Side-chain swaps in a minibinder against dUTP diphosphatase

The target is dUTP diphosphatase from Faecalibaculum rodentium.

Target sequence: MEVQIKFYGDSDPMTLVCESLIAKDDGKTIAMGKKASREMLEEMLRMQADLDAVIIKGRGHSYDQLYGNNSYDRAILDELGELNHELKAEWCWWKSSQKPVVRERVLEEFVDVLHFSLSEALATDHVGACGGFNMASYIIDRCLEHVADKDCEVDQGTDVLDIIDWGKEKGPALVKAVKLMNWLGFTLEEVFNAYKAKNAVNFQRQREGY

Starting binder sequence: GMYPEDLVFKILDLTFEAVKEGKINPKDEPAGEINIIKDNGDIIELPLDLSDPDLYKKILDAIKKAMKS

A model of the two together, with the target as the first chain:
């Protein structure tokens, strides 16, 4: 079976070749069935949308501008650099004395990656929702696939550069963030609680007029 | 082996990248076309219509239909 995709305004169609499809396994659908994980992802998107309405619009920006200018890619790249810095004891060969990796610091930097990944998902939904297709729902379904299979998807042999090299993997940043969460050994519950705490602080700062 | 849902996700990942790169206008009705080409040469044609709230289900159903023949 082949799937050809043609975007109007592009002369070269893309072809996906699929040699083997499994007809009778609904295990992927079952992986989507974790209600609590879905509720946490949806709540973070709602919380991020409320924060974006204050910060982005208050500074004269828009989802269209930030999406079209690759602003999310640059912000995520910057935060991935800071996350990699918190992992420095694992890869820095030229220092004779190193501080150990601090899990709470790694979680803080991961939440910053997640913040921009959530905002990208909302920006994509804003751009794609012009006629009713729910891009955020698609992105959540992709994330739930990886959350549900966490123990089966943690690859001890996965190169850290492949995980943090966002430019090699196509698809939504939020899906990549969930894969990174699993590789770092965080649960969705831990990440959700850390995100809520940081979101509350960010709202308080905005209300105080900083 | 791959599941039908995985193939739909690959199609939507490519569509996501096309929107991000400015290759398509997601407001176009449709923004493109999807052709599912069976091994016997038969084709199931679908509009790539990001205004359609049932797009995921339509793509999935078409892939499953193509598998039955």
């Amino acid at each position: 079976m082949e799937v050809q995709i043609k975007f109007y305004g592009d002369s070269d169609p893309m072809t996906l070749v699929c040699e083997s499809l499994i007809a009778k396994d609904d295990g992927k659908t079952i992986a989507m069935g974790k209600k609590a994980s879905r509720e946490m992802l949806e709540e973070m998107l709602r919380m991020q949308a409320d924060l974006d309405a204050v910060i982005i619009k208050g500074r004269g920006h828009s989802y269209d501008q930030l999406y079209g200018n690759n602003s999310y890619d640059r912000a995520i790249l910057d935060e991935l650099g800071e996350l990699n810095h918190e992992l420095k004891a694992e890869w820095c060969w030229w220092k004779s004395s190193q501080k150990p990796v601090v899990r709470e610091r790694v979680l803080e930097e991961f939440v910053d990656v997640l913040h921009f990944s959530l905002s990208e998902a909302l920006a994509t939904d804003h751009v794609g929702a012009c006629g009713g297709f729910n891009m955020a729902s698609y992105i959540i379904d992709r994330c739930l696939e990886h959350v549900a299979d966490k123990d089966c998807e943690v690859d001890q042999g996965t190169d850290v550069l492949d995980i943090i090299d966002w430019g090699k993997e196509k698809g939504p940043a939020l899906v990549k963030a969930v894969k990174l969460m699993n590789w770092l050994g965080f649960t969705l519950e831990e990440v959700f609680n850390a995100y809520k705490a940081k979101n509350a602080v960010n709202f308080q700062r905005q209300r105080e007029g900083y | 082996g791959m599941y039908p849902e995985d193939l739909v996700f690959k199609i939507l990942d490519l569509t996501f990248e096309a929107v991000k790169e400015g290759k398509i206008n997601p407001k176009d009705e449709p923004a493109g076309e999807i052709n599912i080409i069976k091994d016997n040469g038969d084709i199931i044609e679908l509009p790539l219509d990001l205004s359609d709230p049932d797009l995921y289900k339509k793509i999935l159903d078409a892939i499953k239909k193509a598998m039955k023949s």

Every structure and every effect on binding described here is predicted by computation, not measured.

The first variant, L14F+I37F, ranks about level with the starting design, which remains the template. On the binder's first helix, Phe14 keeps the leucine's contacts with target Met14 and Leu16 and also reaches Ile5 and Lys170. On its first strand, Phe37 pairs with the backbone of target Glu2 just as isoleucine does. The two rings are accommodated, but together they bring no net gain.

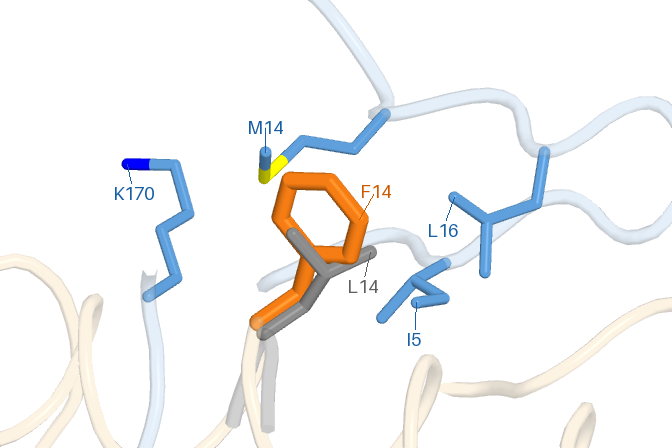
L14F beside target Ile5, Met14, Leu16 and Lys170, with the old side chain in gray, the new one in orange and target residues in blue. Dashes in these pictures mark polar contacts in a single prediction; the description keeps to bonds found in a majority of the models.

K27F+I34S is a poorer predicted binder. In the template, the binder's loop residue Lys27 lies against target Cys130, and its strand residue Ile34 only grazes target Val3 and Gln4. The variant has no reliable placement on the target. Shrinking Ile34 to a polar serine might weaken the binder's own fold, but neither swap is tested alone.

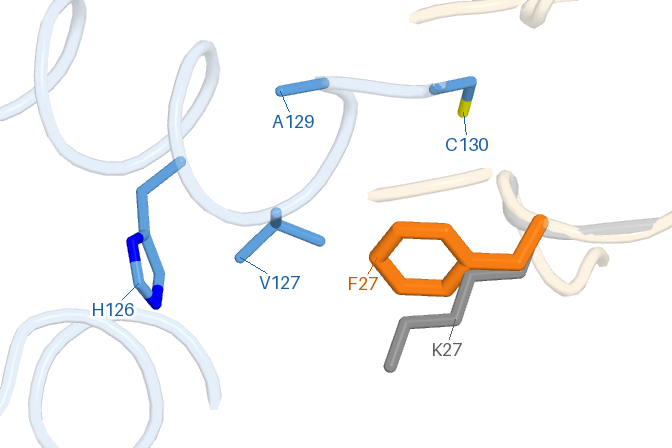
K27F with target His126, Val127, Ala129 and Cys130.

With E21Y, predicted affinity is essentially unchanged. Binder Glu21, on the first helix, brushes target Lys170, and the tyrosine finds no lasting partner. The position appears peripheral, and the template keeps its glutamate.

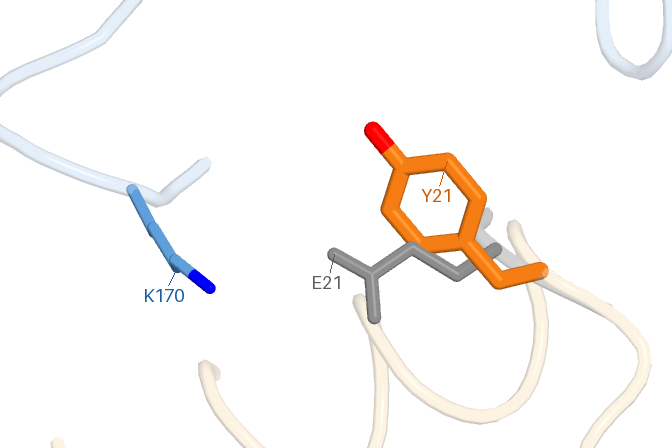
E21Y near target Lys170.

K20N ranks lower. Binder Lys20, also on the first helix, rests against target Tyr67 and forms salt bridges with Asp73 and Glu120. With asparagine, the complex cannot be modelled with confidence. A short, neutral amide probably has neither the reach nor the charge to serve this acidic site.

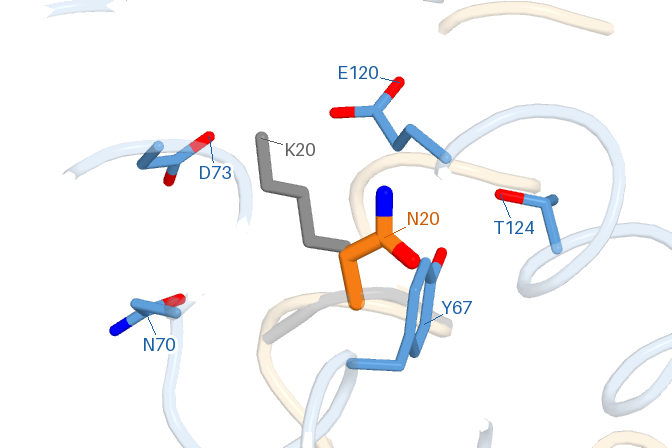
K20N, laid onto the earlier design's pose, with target Tyr67, Asn70, Asp73, Glu120 and Thr124.

The modelled interface improves with Y3S+F9Y, which becomes the template. In the binder's N-terminal loop, Tyr3 lies against target Ile22, whereas the smaller serine meets Lys24. On the first helix, Tyr9 keeps the phenylalanine's contacts with target Tyr138 and Arg142, and its hydroxyl may suit these partly polar surroundings. The contacts do not reveal which swap is responsible.

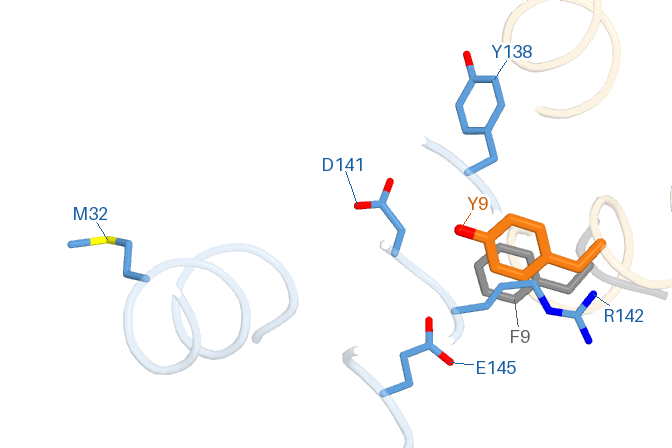
F9Y with target Met32, Tyr138, Asp141, Arg142 and Glu145.

K20R makes a far poorer predicted binder. The template's Lys20 lies along target Tyr67 and pairs with Asp73, while the arginine variant yields no dependable complex. Since the positive charge is preserved, the site seems to discriminate by shape as well, perhaps fitting a compact ammonium group more easily than a broad guanidinium.

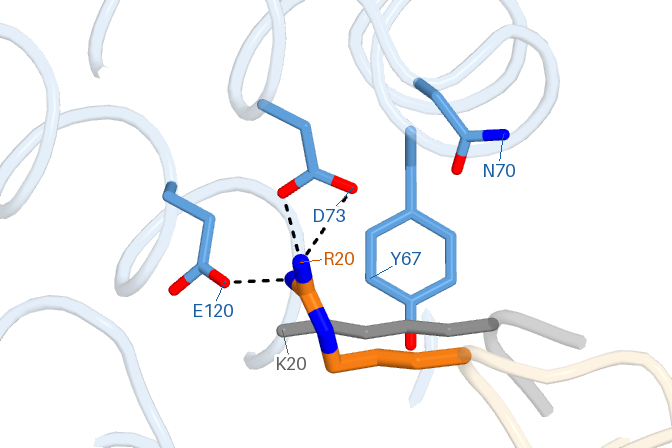
K20R with target Tyr67, Asn70, Asp73 and Glu120.

P30K leaves the ranking much as it is. In the loop before the binder's first strand, proline and lysine alike only skim target Tyr8. Small shifts elsewhere bring binder Glu21 into a salt bridge with target Lys170 and take binder Lys27 away from target Cys130, with no net advantage. The swap is not kept.

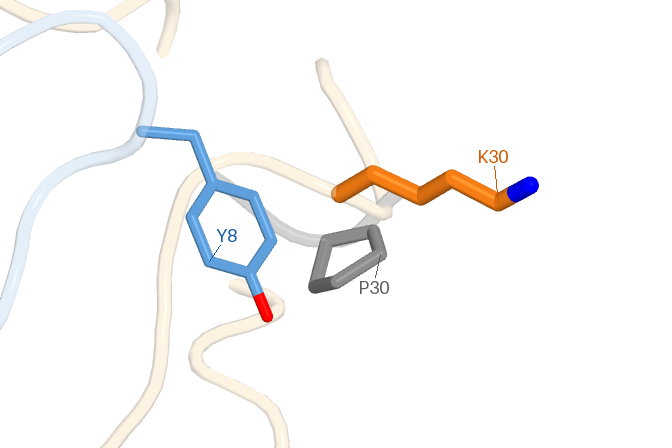
P30K beside target Tyr8, with the old binder laid onto the new pose.

Predicted affinity also holds steady with D13L. Binder Asp13, on the first helix, forms a salt bridge with target Arg142 and touches Gly171. Leucine gives these up and settles against target Met135, Tyr138 and Pro172. Hydrophobic burial seems to compensate for the lost ion pair, suggesting that this spot can be satisfied in two ways. The template retains aspartate.

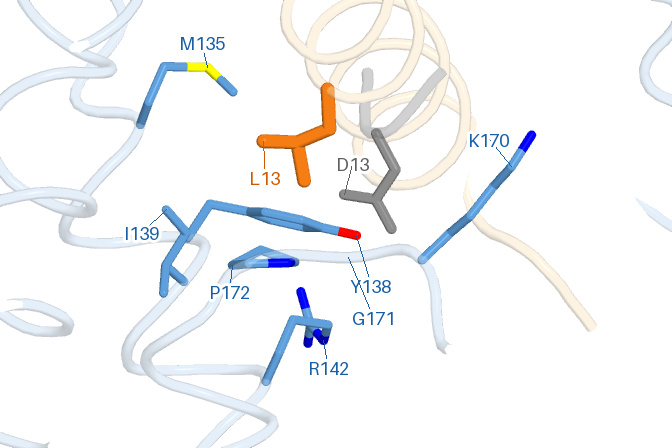
D13L with target Met135, Tyr138, Ile139, Arg142, Lys170, Gly171 and Pro172.

The modelled interface deteriorates with Y56R. From the binder's second helix, Tyr56 contacts the rings of target Phe133 and Tyr138. Arginine leaves them for a salt bridge with target Asp141. An ion pair that is likely open to water appears to be a poor exchange for aromatic packing.

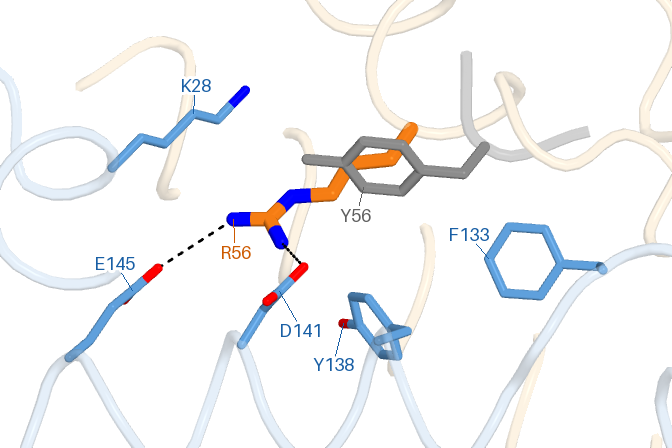
Y56R with target Lys28, Phe133, Tyr138, Asp141 and Glu145.

L7W ranks below the template. Binder Leu7, early in the first helix, fits against target Val3 and Leu21. Tryptophan keeps Val3 and adds Met1, Cys18 and Glu19, but loses Leu21. Nearby, binder Met2 loses its backbone hydrogen bonds to target Ser20 and Ile22, so the bulky indole may be prying the binder's N-terminus out of place.

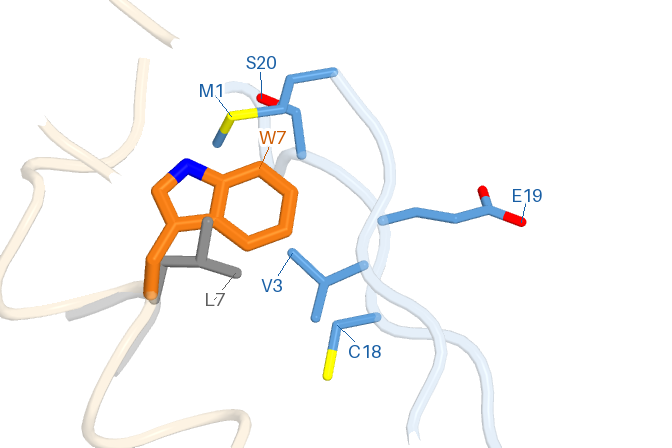
L7W with target Met1, Val3, Cys18, Glu19 and Ser20, with the old binder laid onto the new pose.

With D13Q, predicted affinity decreases sharply. No trustworthy structure emerges to compare with the template, where binder Asp13 pairs with target Arg142. Loss of charge alone cannot be the explanation, because leucine is tolerated here. More plausibly, glutamine forfeits the salt bridge and is too polar to replace it with hydrophobic packing.

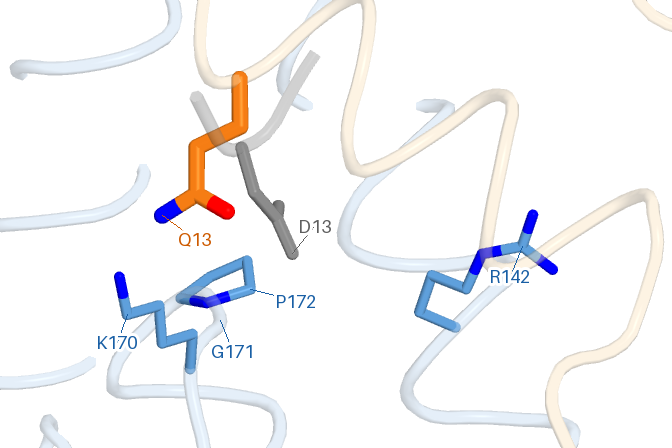
D13Q with target Arg142, Lys170, Gly171 and Pro172.

M2W+I37R is a poorer predicted binder than the template. At the binder's N-terminus, Trp2 preserves the backbone bonds to target Ser20 and Ile22 and the contact with Cys18, but lacks methionine's contact with Leu21. Binder Arg37 keeps the strand pairing with target Glu2 and adds a salt bridge to it. Leaving Leu21 is a feature shared with L7W and may be the cost, although the two swaps cannot be judged separately.

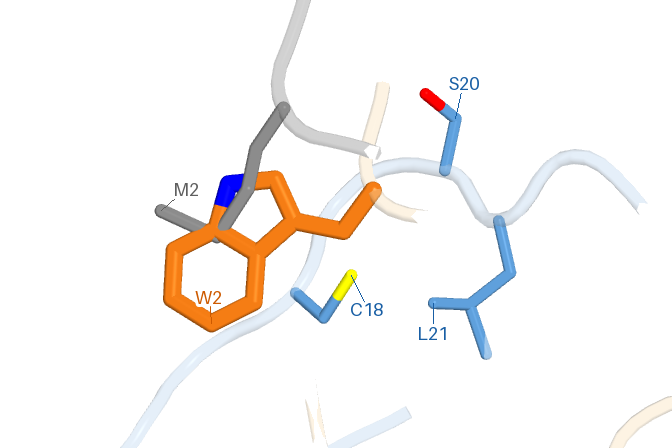
M2W with target Cys18, Ser20 and Leu21.

Predicted affinity decreases with K10V. On the binder's first helix, lysine and valine both touch target Leu16, so the local contact explains little. Binder Met2 loses its backbone bond to target Ser20, and binder Leu7 parts from target Val3. Valine's branching close to the backbone is unfavorable in helices and may unsettle this end of the binder.

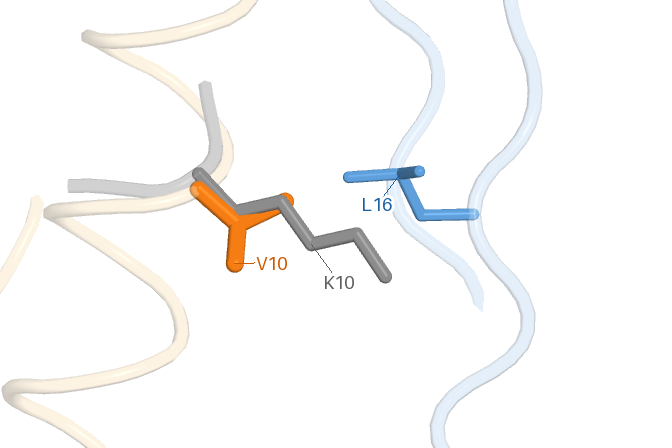
K10V beside target Leu16.

S51Q is a better predicted binder and takes over as the template. Ser51, in the loop leading to the binder's second helix, makes only glancing contact with target Cys130, Gly131 and Gly132. The longer glutamine hydrogen-bonds to the backbone of target Val127 and Gly128. These bonds probably secure this edge of the interface, outweighing lost contacts such as that of binder Leu55 with target Phe133.

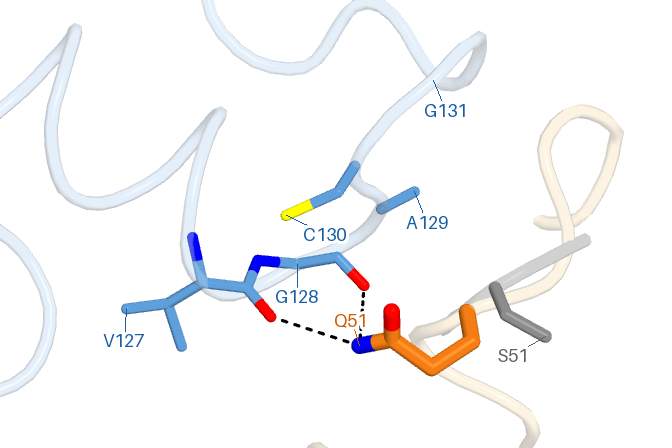
S51Q with target Val127, Gly128, Ala129, Cys130 and Gly131.

K10E ranks higher and is carried forward as the new template. Binder Glu10 makes less contact with target Leu16 than lysine does and gains no new partner, so the contacts do not account for the result. Unlike valine, glutamate sits comfortably in a helix, and its negative charge may be preferable to lysine's positive one near the helix's N-terminal end.

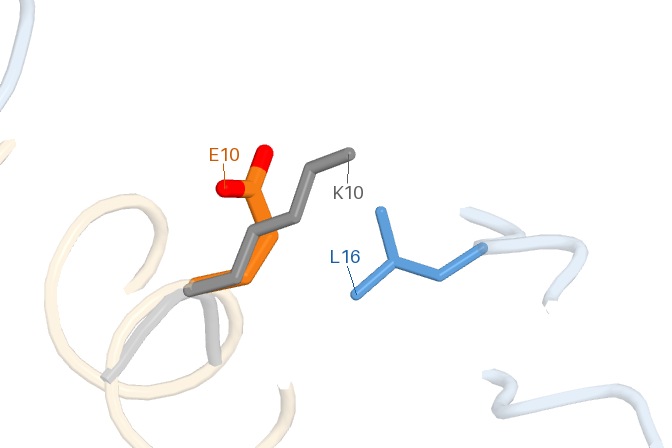
K10E beside target Leu16.

The modelled interface deteriorates greatly with E33P+P53L. In the template, binder Glu33 pairs with target Lys6 through the backbone, forms a salt bridge with it and hydrogen-bonds to Tyr8, while the binder's loop residue Pro53 hardly reaches target Gly131. The variant cannot be placed reliably. Proline has no backbone NH to donate and fits poorly in a paired strand, making E33P the likelier cause, though P53L may contribute.

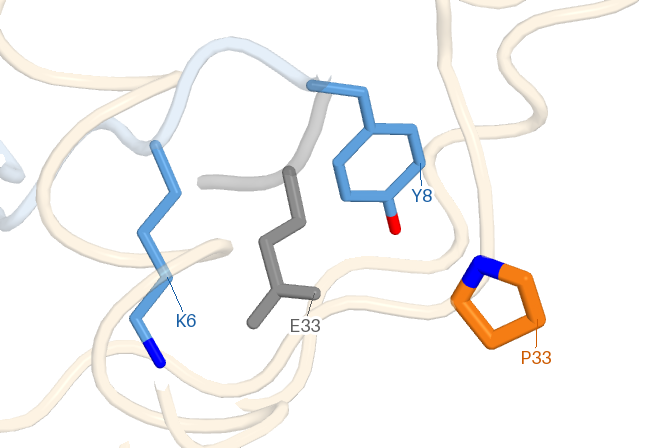
E33P, laid onto the earlier design's pose, with target Lys6 and Tyr8.

T15M ranks lower. Binder Thr15, midway along the first helix, sits against target Phe7, whereas the longer methionine contacts Phe133 instead. Binder Tyr9 also leaves target Arg142, and binder Lys27 loses a hydrogen bond to the backbone of target Val127. A compact side chain seems to let the helix seat better here.

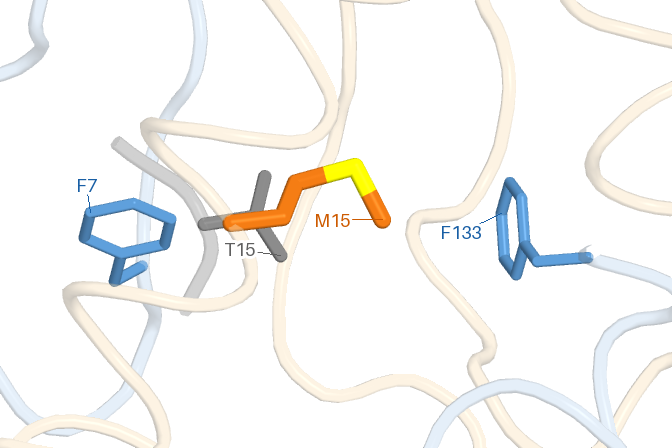
T15M with target Phe7 and Phe133.

With E10S+K20R, predicted affinity decreases. Binder Ser10, like glutamate, scarcely meets target Leu16. Binder Arg20 lies against target Tyr67 and hydrogen-bonds to it, but makes neither of lysine's salt bridges to Asp73 and Glu120. This agrees with the result for K20R alone and suggests that arginine fits the acidic site poorly, though the serine's share is unknown.

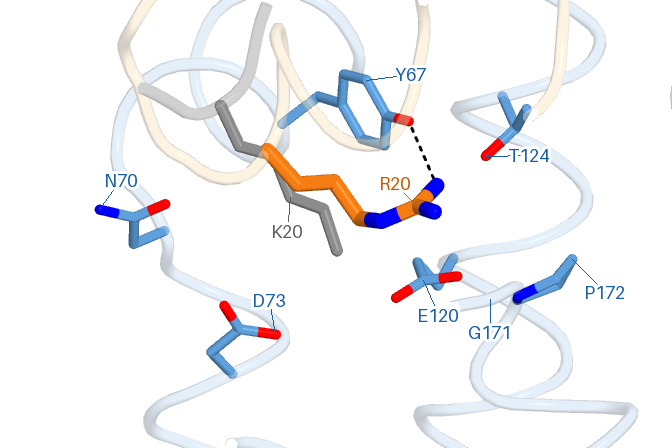
K20R with target Tyr67, Asn70, Asp73, Glu120, Thr124, Gly171 and Pro172.

The best design overall carries Y3S+F9Y+K10E+S51Q. It is a far better predicted binder than the starting design, and its interface is modelled with confidence.

Final binder sequence: GMSPEDLVYEILDLTFEAVKEGKINPKDEPAGEINIIKDNGDIIELPLDLQDPDLYKKILDAIKKAMKS

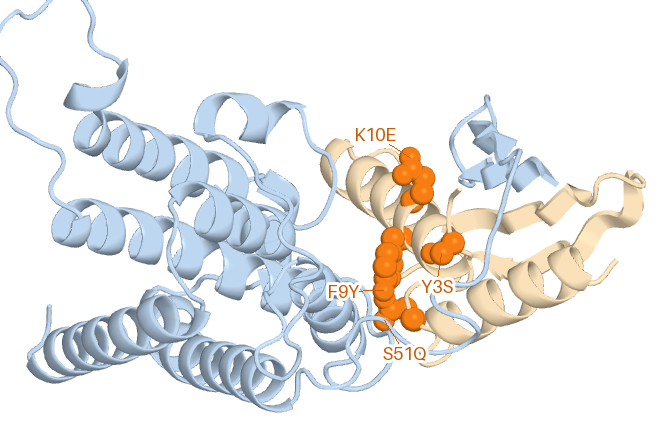
The whole final complex, with the target in pale blue, the binder in pale orange and the side chains that differ from the start as orange spheres.

Against this target, the predictions favor a binder that pairs a strand with the target's N-terminal strand and lays a helix alongside. Binder residues 31, 33, 35 and 37 bond through the backbone to target Tyr8, Lys6, Gln4 and Glu2, and Glu33 adds side-chain bonds to Lys6 and Tyr8. Proline is best kept out of this stretch. At the binder's N-terminus, Met2 and Leu7 cover target Leu21, and variants with tryptophan at either position rank lower.

Along the binder's first helix, Ile11, Leu14 and Phe16 supply hydrophobic contact, and a compact threonine at 15 suits target Phe7. Position 20 is the most selective of those explored, favoring lysine over both asparagine and arginine for target Tyr67, Asp73 and Glu120. Position 13 accepts aspartate for target Arg142 or leucine for the neighboring nonpolar surface, but not glutamine. Position 10 favors glutamate over lysine or valine, and Ser3 and Tyr9 are favored as a pair.

Farther along the binder, the predictions favor glutamine at 51, reaching the backbone of target Val127, and an aromatic ring rather than arginine at 56, against target Tyr138. Positions 21 and 30 appear permissive. Extra bulk or a new salt bridge is not enough to raise predicted affinity, particularly when it displaces existing packing or backbone hydrogen bonds.